Client: What is the target, and how does the starting design sit on it?

Consultant: The target is the putative toxin RelE3 from Crenothrix polyspora, and the binder is a nanobody, numbered sequentially. All structures and binding effects here are computed predictions, not measurements.

Target: MPQIIYSDQSNRDLARLSEFMAKIEPTLRSRVVITIVNAIERLKIFPEIAKPSQDKKYQHMRELFIPFGAAGYAALYEYQEKTDTILIASIRHVREAGYKLNQ

Starting nanobody: EVKLVESGGGLVQPGGSLRLSCAASGSISRLMVMGWYRQTPGKQRDLVADIFVFNLAFYGDSVKGRFTISRDNTKNTVYLQMNSLKPEDTAVYYCYGQTSRLDEYWGQGTQVTVSS

The nanobody lies against a largely helical surface. Its Met32, Phe52, Phe54 and Leu102 cover the target's Val33, Ile34 and Val37, while its Leu56 and Phe58 reach the target's Asn11, Leu14 and Ala15. Binder residues Asp50, Gln98 and Ser100 supply the polar links.

Client: The first trial combines V33I, S100N and L102R. The binder's Val33 grazes target Ile34, Ser100 hydrogen-bonds through its backbone to target Asn38, and Leu102 rests on target Arg31 and Ile34. What happens?

Consultant: The set is expected to hurt, and no reliable pose emerges. Arginine beside target Arg31 may be repelled, though no swap is isolated.

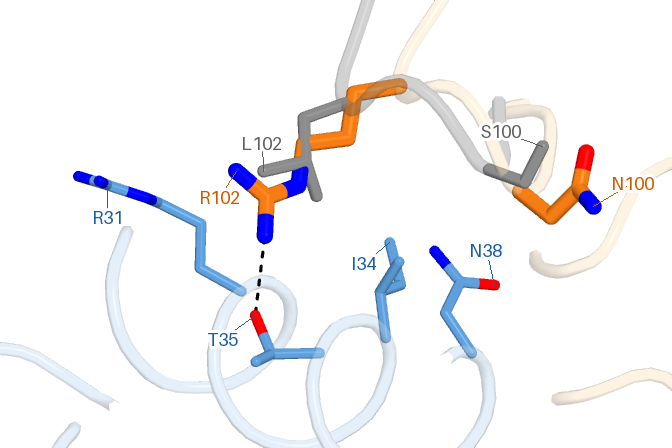
L102R and S100N near target Arg31, Ile34 and Asn38, with old side chains gray, new ones orange and target residues blue. In every panel, a dashed line is a polar contact in that particular model; only those that persist from model to model count as bonds in the text.

Client: And Q98I? This CDR3 glutamine hydrogen-bonds to target Ser30 and touches Ile34.

Consultant: Predicted affinity hardly moves, so the start remains the working design. Isoleucine keeps the Ile34 contact, and the binder's Asp50 now bonds to Ser30, perhaps compensating.

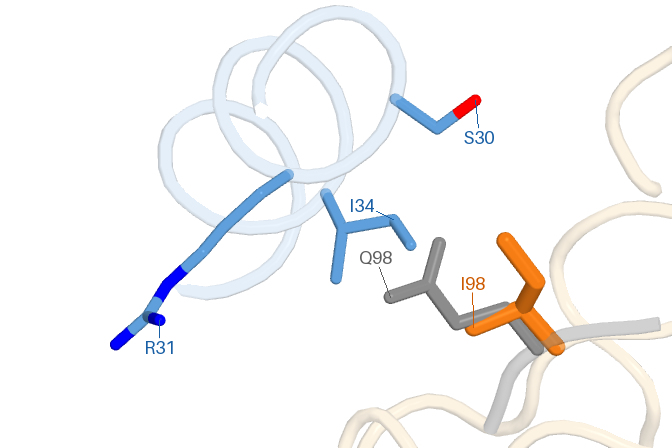
Q98I with target Ser30, Arg31 and Ile34.

Client: What about F54R with S100I? Phe54, in CDR2, covers target Val37, and Ser100 bonds to target Asn38.

Consultant: Together they are expected to reduce affinity, leaving the pose uncertain. A charge may suit the greasy Val37 poorly.

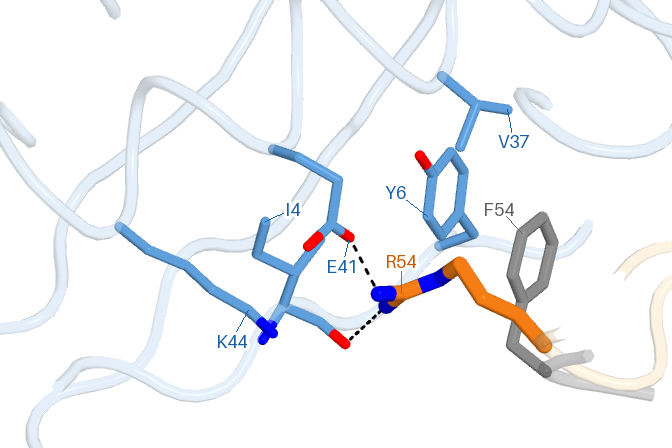
F54R near target Tyr6, Val37 and Glu41.

Client: R30P changes a CDR1 arginine with no steady target contact. Does it matter?

Consultant: Little change is expected, and it isn't kept. Proline also stays clear of the target, although the binder's Phe58 picks up target Val33.

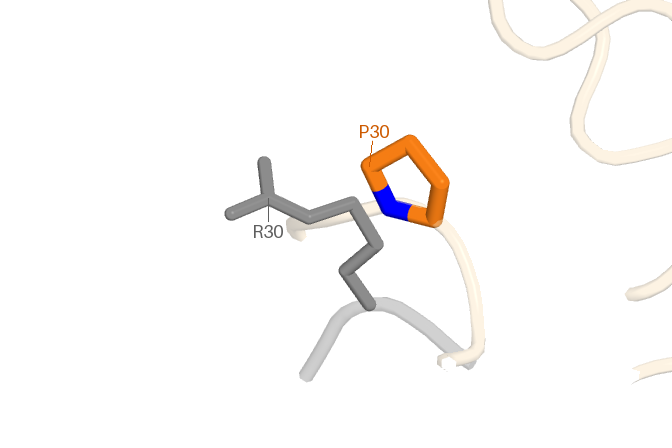
R30P, with the old binder laid onto the new pose.

Client: How about T99S, where the CDR3 threonine just brushes target Ile34?

Consultant: The prediction is about level, so threonine stays. Serine brushes Ile34 too, suggesting the methyl group contributes little.

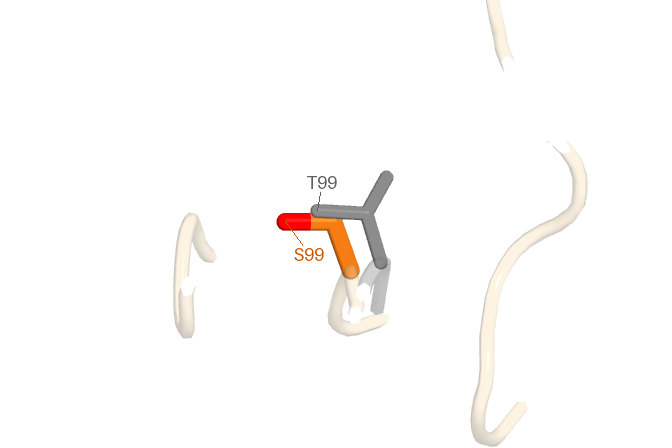
T99S, with no target residue close enough to draw.

Client: Q98H and S100L replace the binder's partners for target Ser30 and Asn38. How do they fare?

Consultant: They are expected to hurt badly, and no dependable pose remains. Bulkier residues may crowd CDR3 against the helix, but either could be responsible.

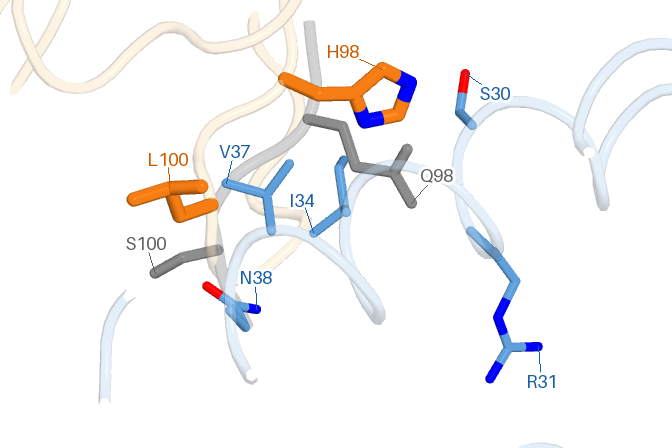
Q98H and S100L near target Ser30, Ile34 and Asn38.

Client: Now D50T with F52N, in CDR2. Asp50 forms a salt bridge with target Arg29, and Phe52 lies on target Val33 and Ile34.

Consultant: The pair is expected to reduce affinity sharply. With no trustworthy pose, I can only infer that losing both the charge and the aromatic cover is costly.

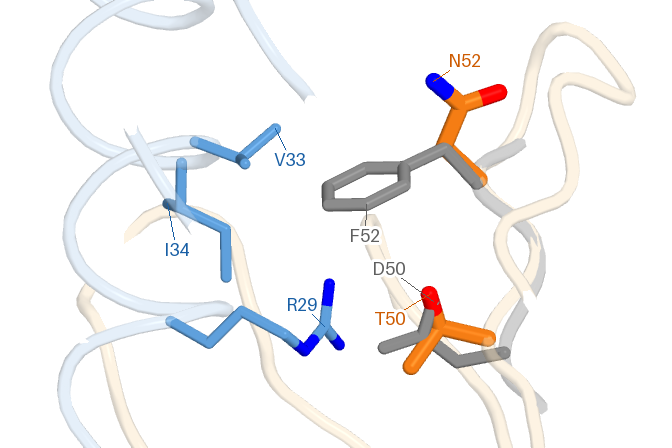
D50T and F52N laid onto the earlier pose, near target Arg29, Val33 and Ile34.

Client: What of D50E with L102T? The old residues meet target Arg29, and target Arg31 and Ile34, respectively.

Consultant: This is expected to hurt, and the placement is unsettled. Glutamate keeps the charge but may be too long, or threonine may cover Ile34 poorly.

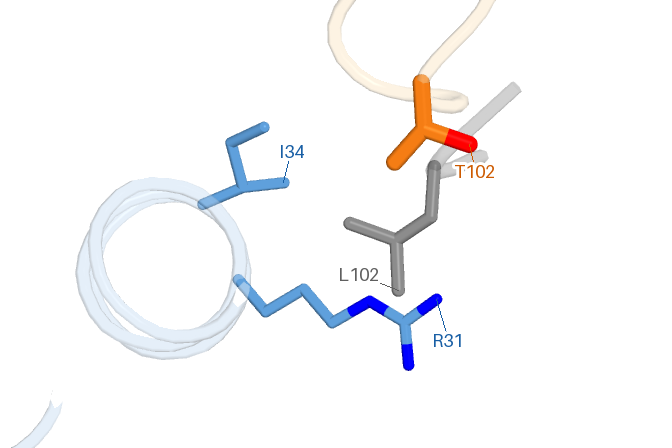
L102T beside target Arg31 and Ile34.

Client: And D50G, F52M and S100A, at the positions holding target Arg29, Val33, Ile34 and Asn38?

Consultant: That trio is expected to hurt greatly, with no convincing pose. Methionine stays hydrophobic, but glycine cannot form the salt bridge, which may be part of the cost.

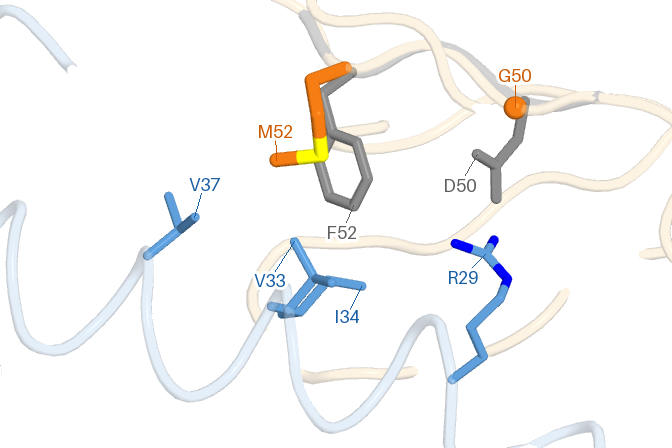
D50G and F52M laid onto the earlier pose, near target Arg29, Val33 and Ile34.

Client: What does V33L do? That CDR1 valine only skims target Ile34.

Consultant: It is expected to enhance affinity greatly and enters the working design. Leucine merely grazes target Ser30, so direct contact doesn't explain the gain. The binder may settle differently: its Leu47 leaves target Arg29, and its Phe58 moves off target Ala15.

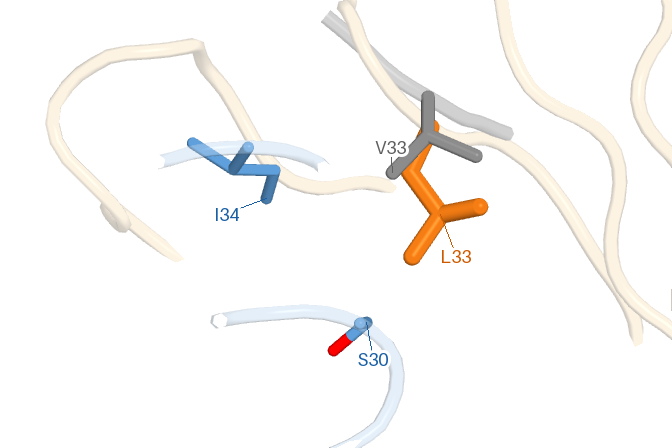
V33L with target Ser30 and Ile34.

Client: Then F58G? This CDR2 ring now lies against target Glu19, Ala22 and Arg29.

Consultant: Removing it is expected to hurt severely. Glycine scarcely reaches Arg29, so the lost packing is the likely cause.

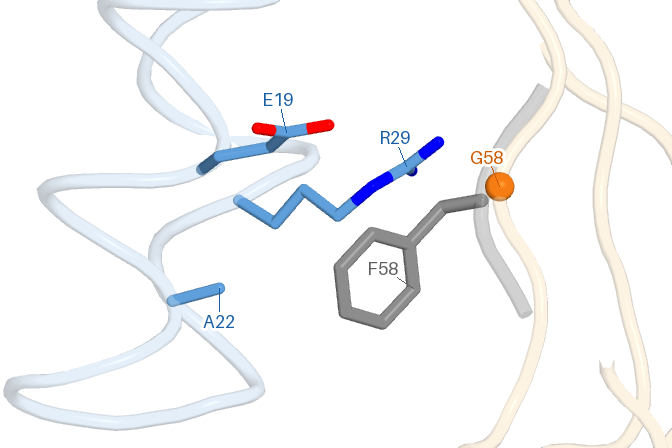
F58G with target Glu19, Ala22 and Arg29.

Client: What about M32R? The CDR1 methionine sits on target Ile34 and Val37.

Consultant: The swap is expected to reduce affinity. Arginine only skims those two, plus target Asn38 and Glu41, though the binder's Phe54 gains target Tyr6 and Leu14. Arginine may fit awkwardly in these surroundings.

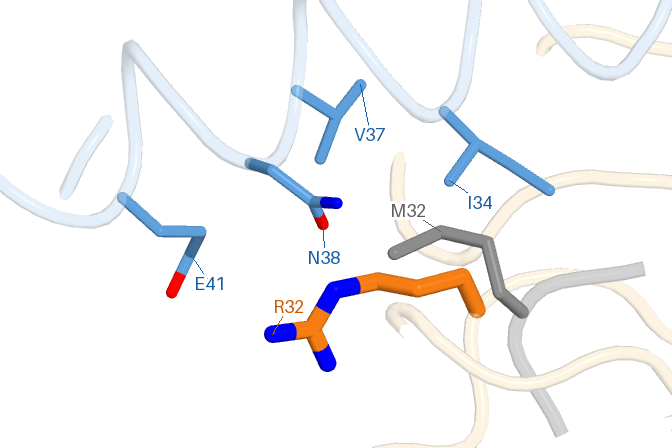
M32R with target Ile34, Val37, Asn38 and Glu41.

Client: Suppose F58D comes with S100N, changing the ring on target Glu19, Ala22 and Arg29 and the serine at target Asn38?

Consultant: They are expected to hurt. The binder's Asn100 keeps the backbone bond and Asp58 forms a salt bridge with target Arg29, but that probably can't replace the ring's broader cover.

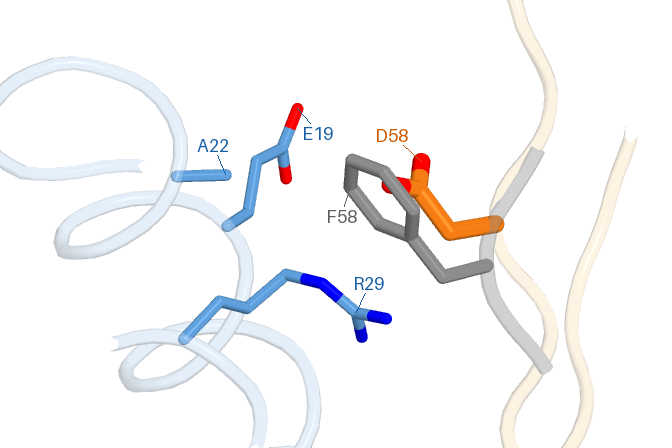
F58D with target Glu19, Ala22 and Arg29.

Client: And R30P with A57T, in CDR1 and CDR2? Neither old residue steadily touches the target.

Consultant: The pair is expected to help, and both join the working design. The new residues also lack steady contacts, so the interface offers no explanation. Loop shape may matter, but R30P alone was neutral earlier and A57T is never tested alone.

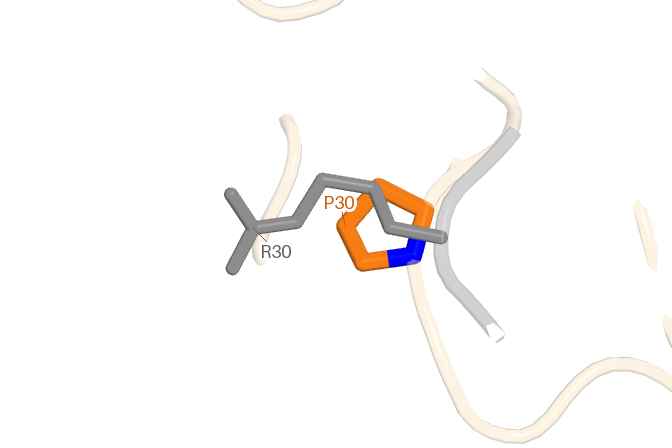
R30P, with no target residue close enough to draw.

Client: How does M32R fare on this background, where the methionine touches target Ile34?

Consultant: It is expected to reduce affinity substantially. Arginine lies on target Ile34 and Val37 and hydrogen-bonds to Asn38, but the binder's Leu56 loses target Ala15 and Val33, and its Phe58 trades target Ala22 for Ala15. That CDR2 shift may outweigh the new bond.

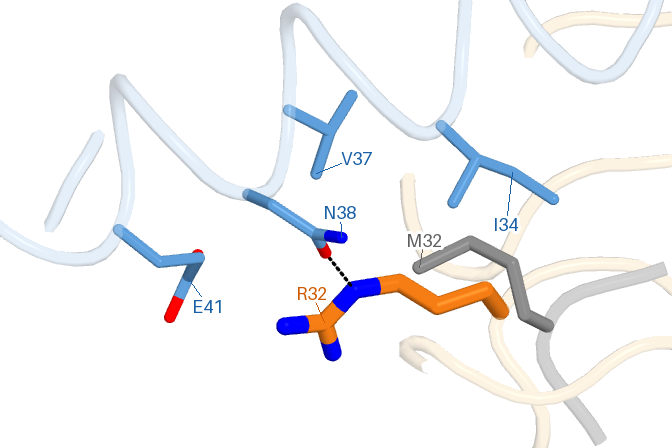
M32R beside target Ile34, Val37, Asn38 and Glu41.

Client: What if M32R is paired with F58G, replacing the methionine on target Ile34 and the ring on target Glu19, Ala22 and Arg29?

Consultant: Together they are expected to hurt heavily. Arginine covers Ile34 and Val37 without the Asn38 bond, and glycine hardly meets Arg29. Each swap was also unfavorable alone.

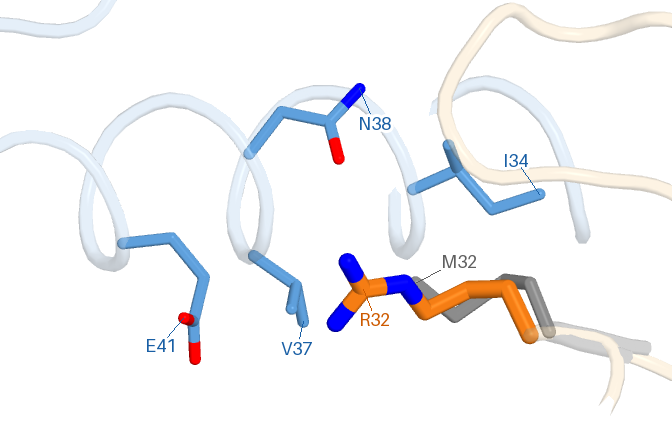
M32R near target Ile34, Val37, Asn38 and Glu41.

Client: And M32R with F54V and L102F? Met32 touches target Ile34, Phe54 target Val33 and Val37, and Leu102 target Arg31 and Ile34.

Consultant: This combination is expected to enhance affinity, and all three are kept. The binder's Arg32 covers target Ile34 and Val37 and bonds to Asn38, Val54 meets target Tyr6 and Val37, and Phe102 keeps leucine's partners. Its Leu56 loses target Val33, and Phe58 loses target Glu19 and Ala22. Since M32R alone was unfavorable, its companions seem important: valine may make room for arginine, or the new ring may pack better.

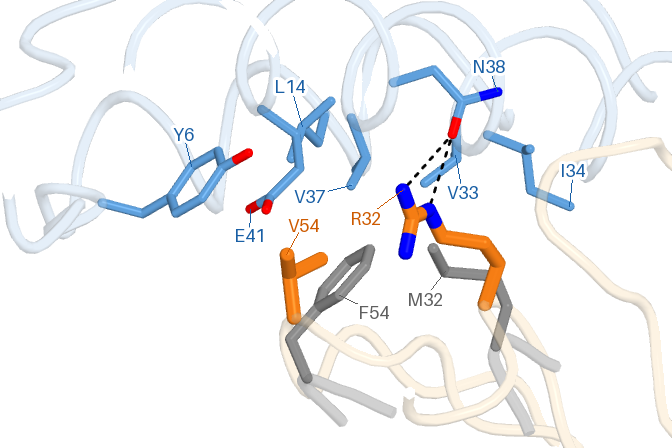
M32R and F54V near target Tyr6, Ile34, Val37 and Asn38.

Client: Which design is best overall?

Consultant: That last one, carrying R30P, M32R, V33L, F54V, A57T and L102F. It is expected to bind far better than the start, and its modelled interface is confident.

Final nanobody: EVKLVESGGGLVQPGGSLRLSCAASGSISPLRLMGWYRQTPGKQRDLVADIFVVNLTFYGDSVKGRFTISRDNTKNTVYLQMNSLKPEDTAVYYCYGQTSRFDEYWGQGTQVTVSS

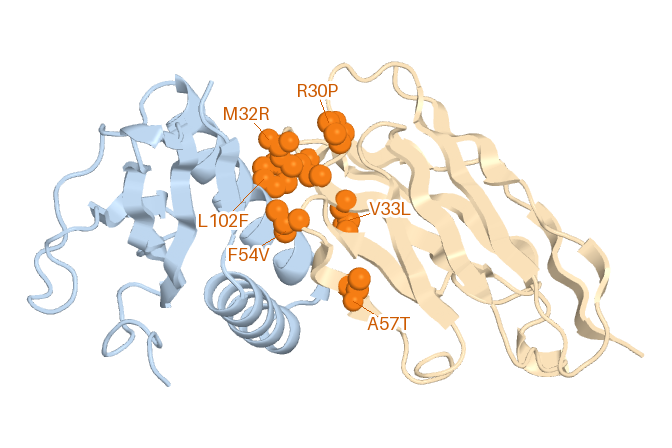
The final complex, with the target pale blue, the binder pale orange and changed side chains as orange spheres.

Client: So what does this target want from a binder?

Consultant: The predictions favor hydrophobic cover over the target's Val33, Ile34 and Val37, here from the binder's Phe52, Val54 and Phe102, with Leu56 on target Leu14 and Ala15. At target Arg29, they favor the binder's Asp50 for charge and Phe58 for packing. The binder's Ser100 holds target Asn38 through its backbone, while position 98 accepts glutamine or isoleucine. Leucine at binder position 33 brings the largest single gain despite little contact.

They argue against stripping the ring from binder position 58, or using Arg32 without its accompanying swaps. Replacing the binder's Asp50, Phe52 or Ser100, or putting polar residues at 54 or 102, also looks risky, though those changes were only tried in combinations.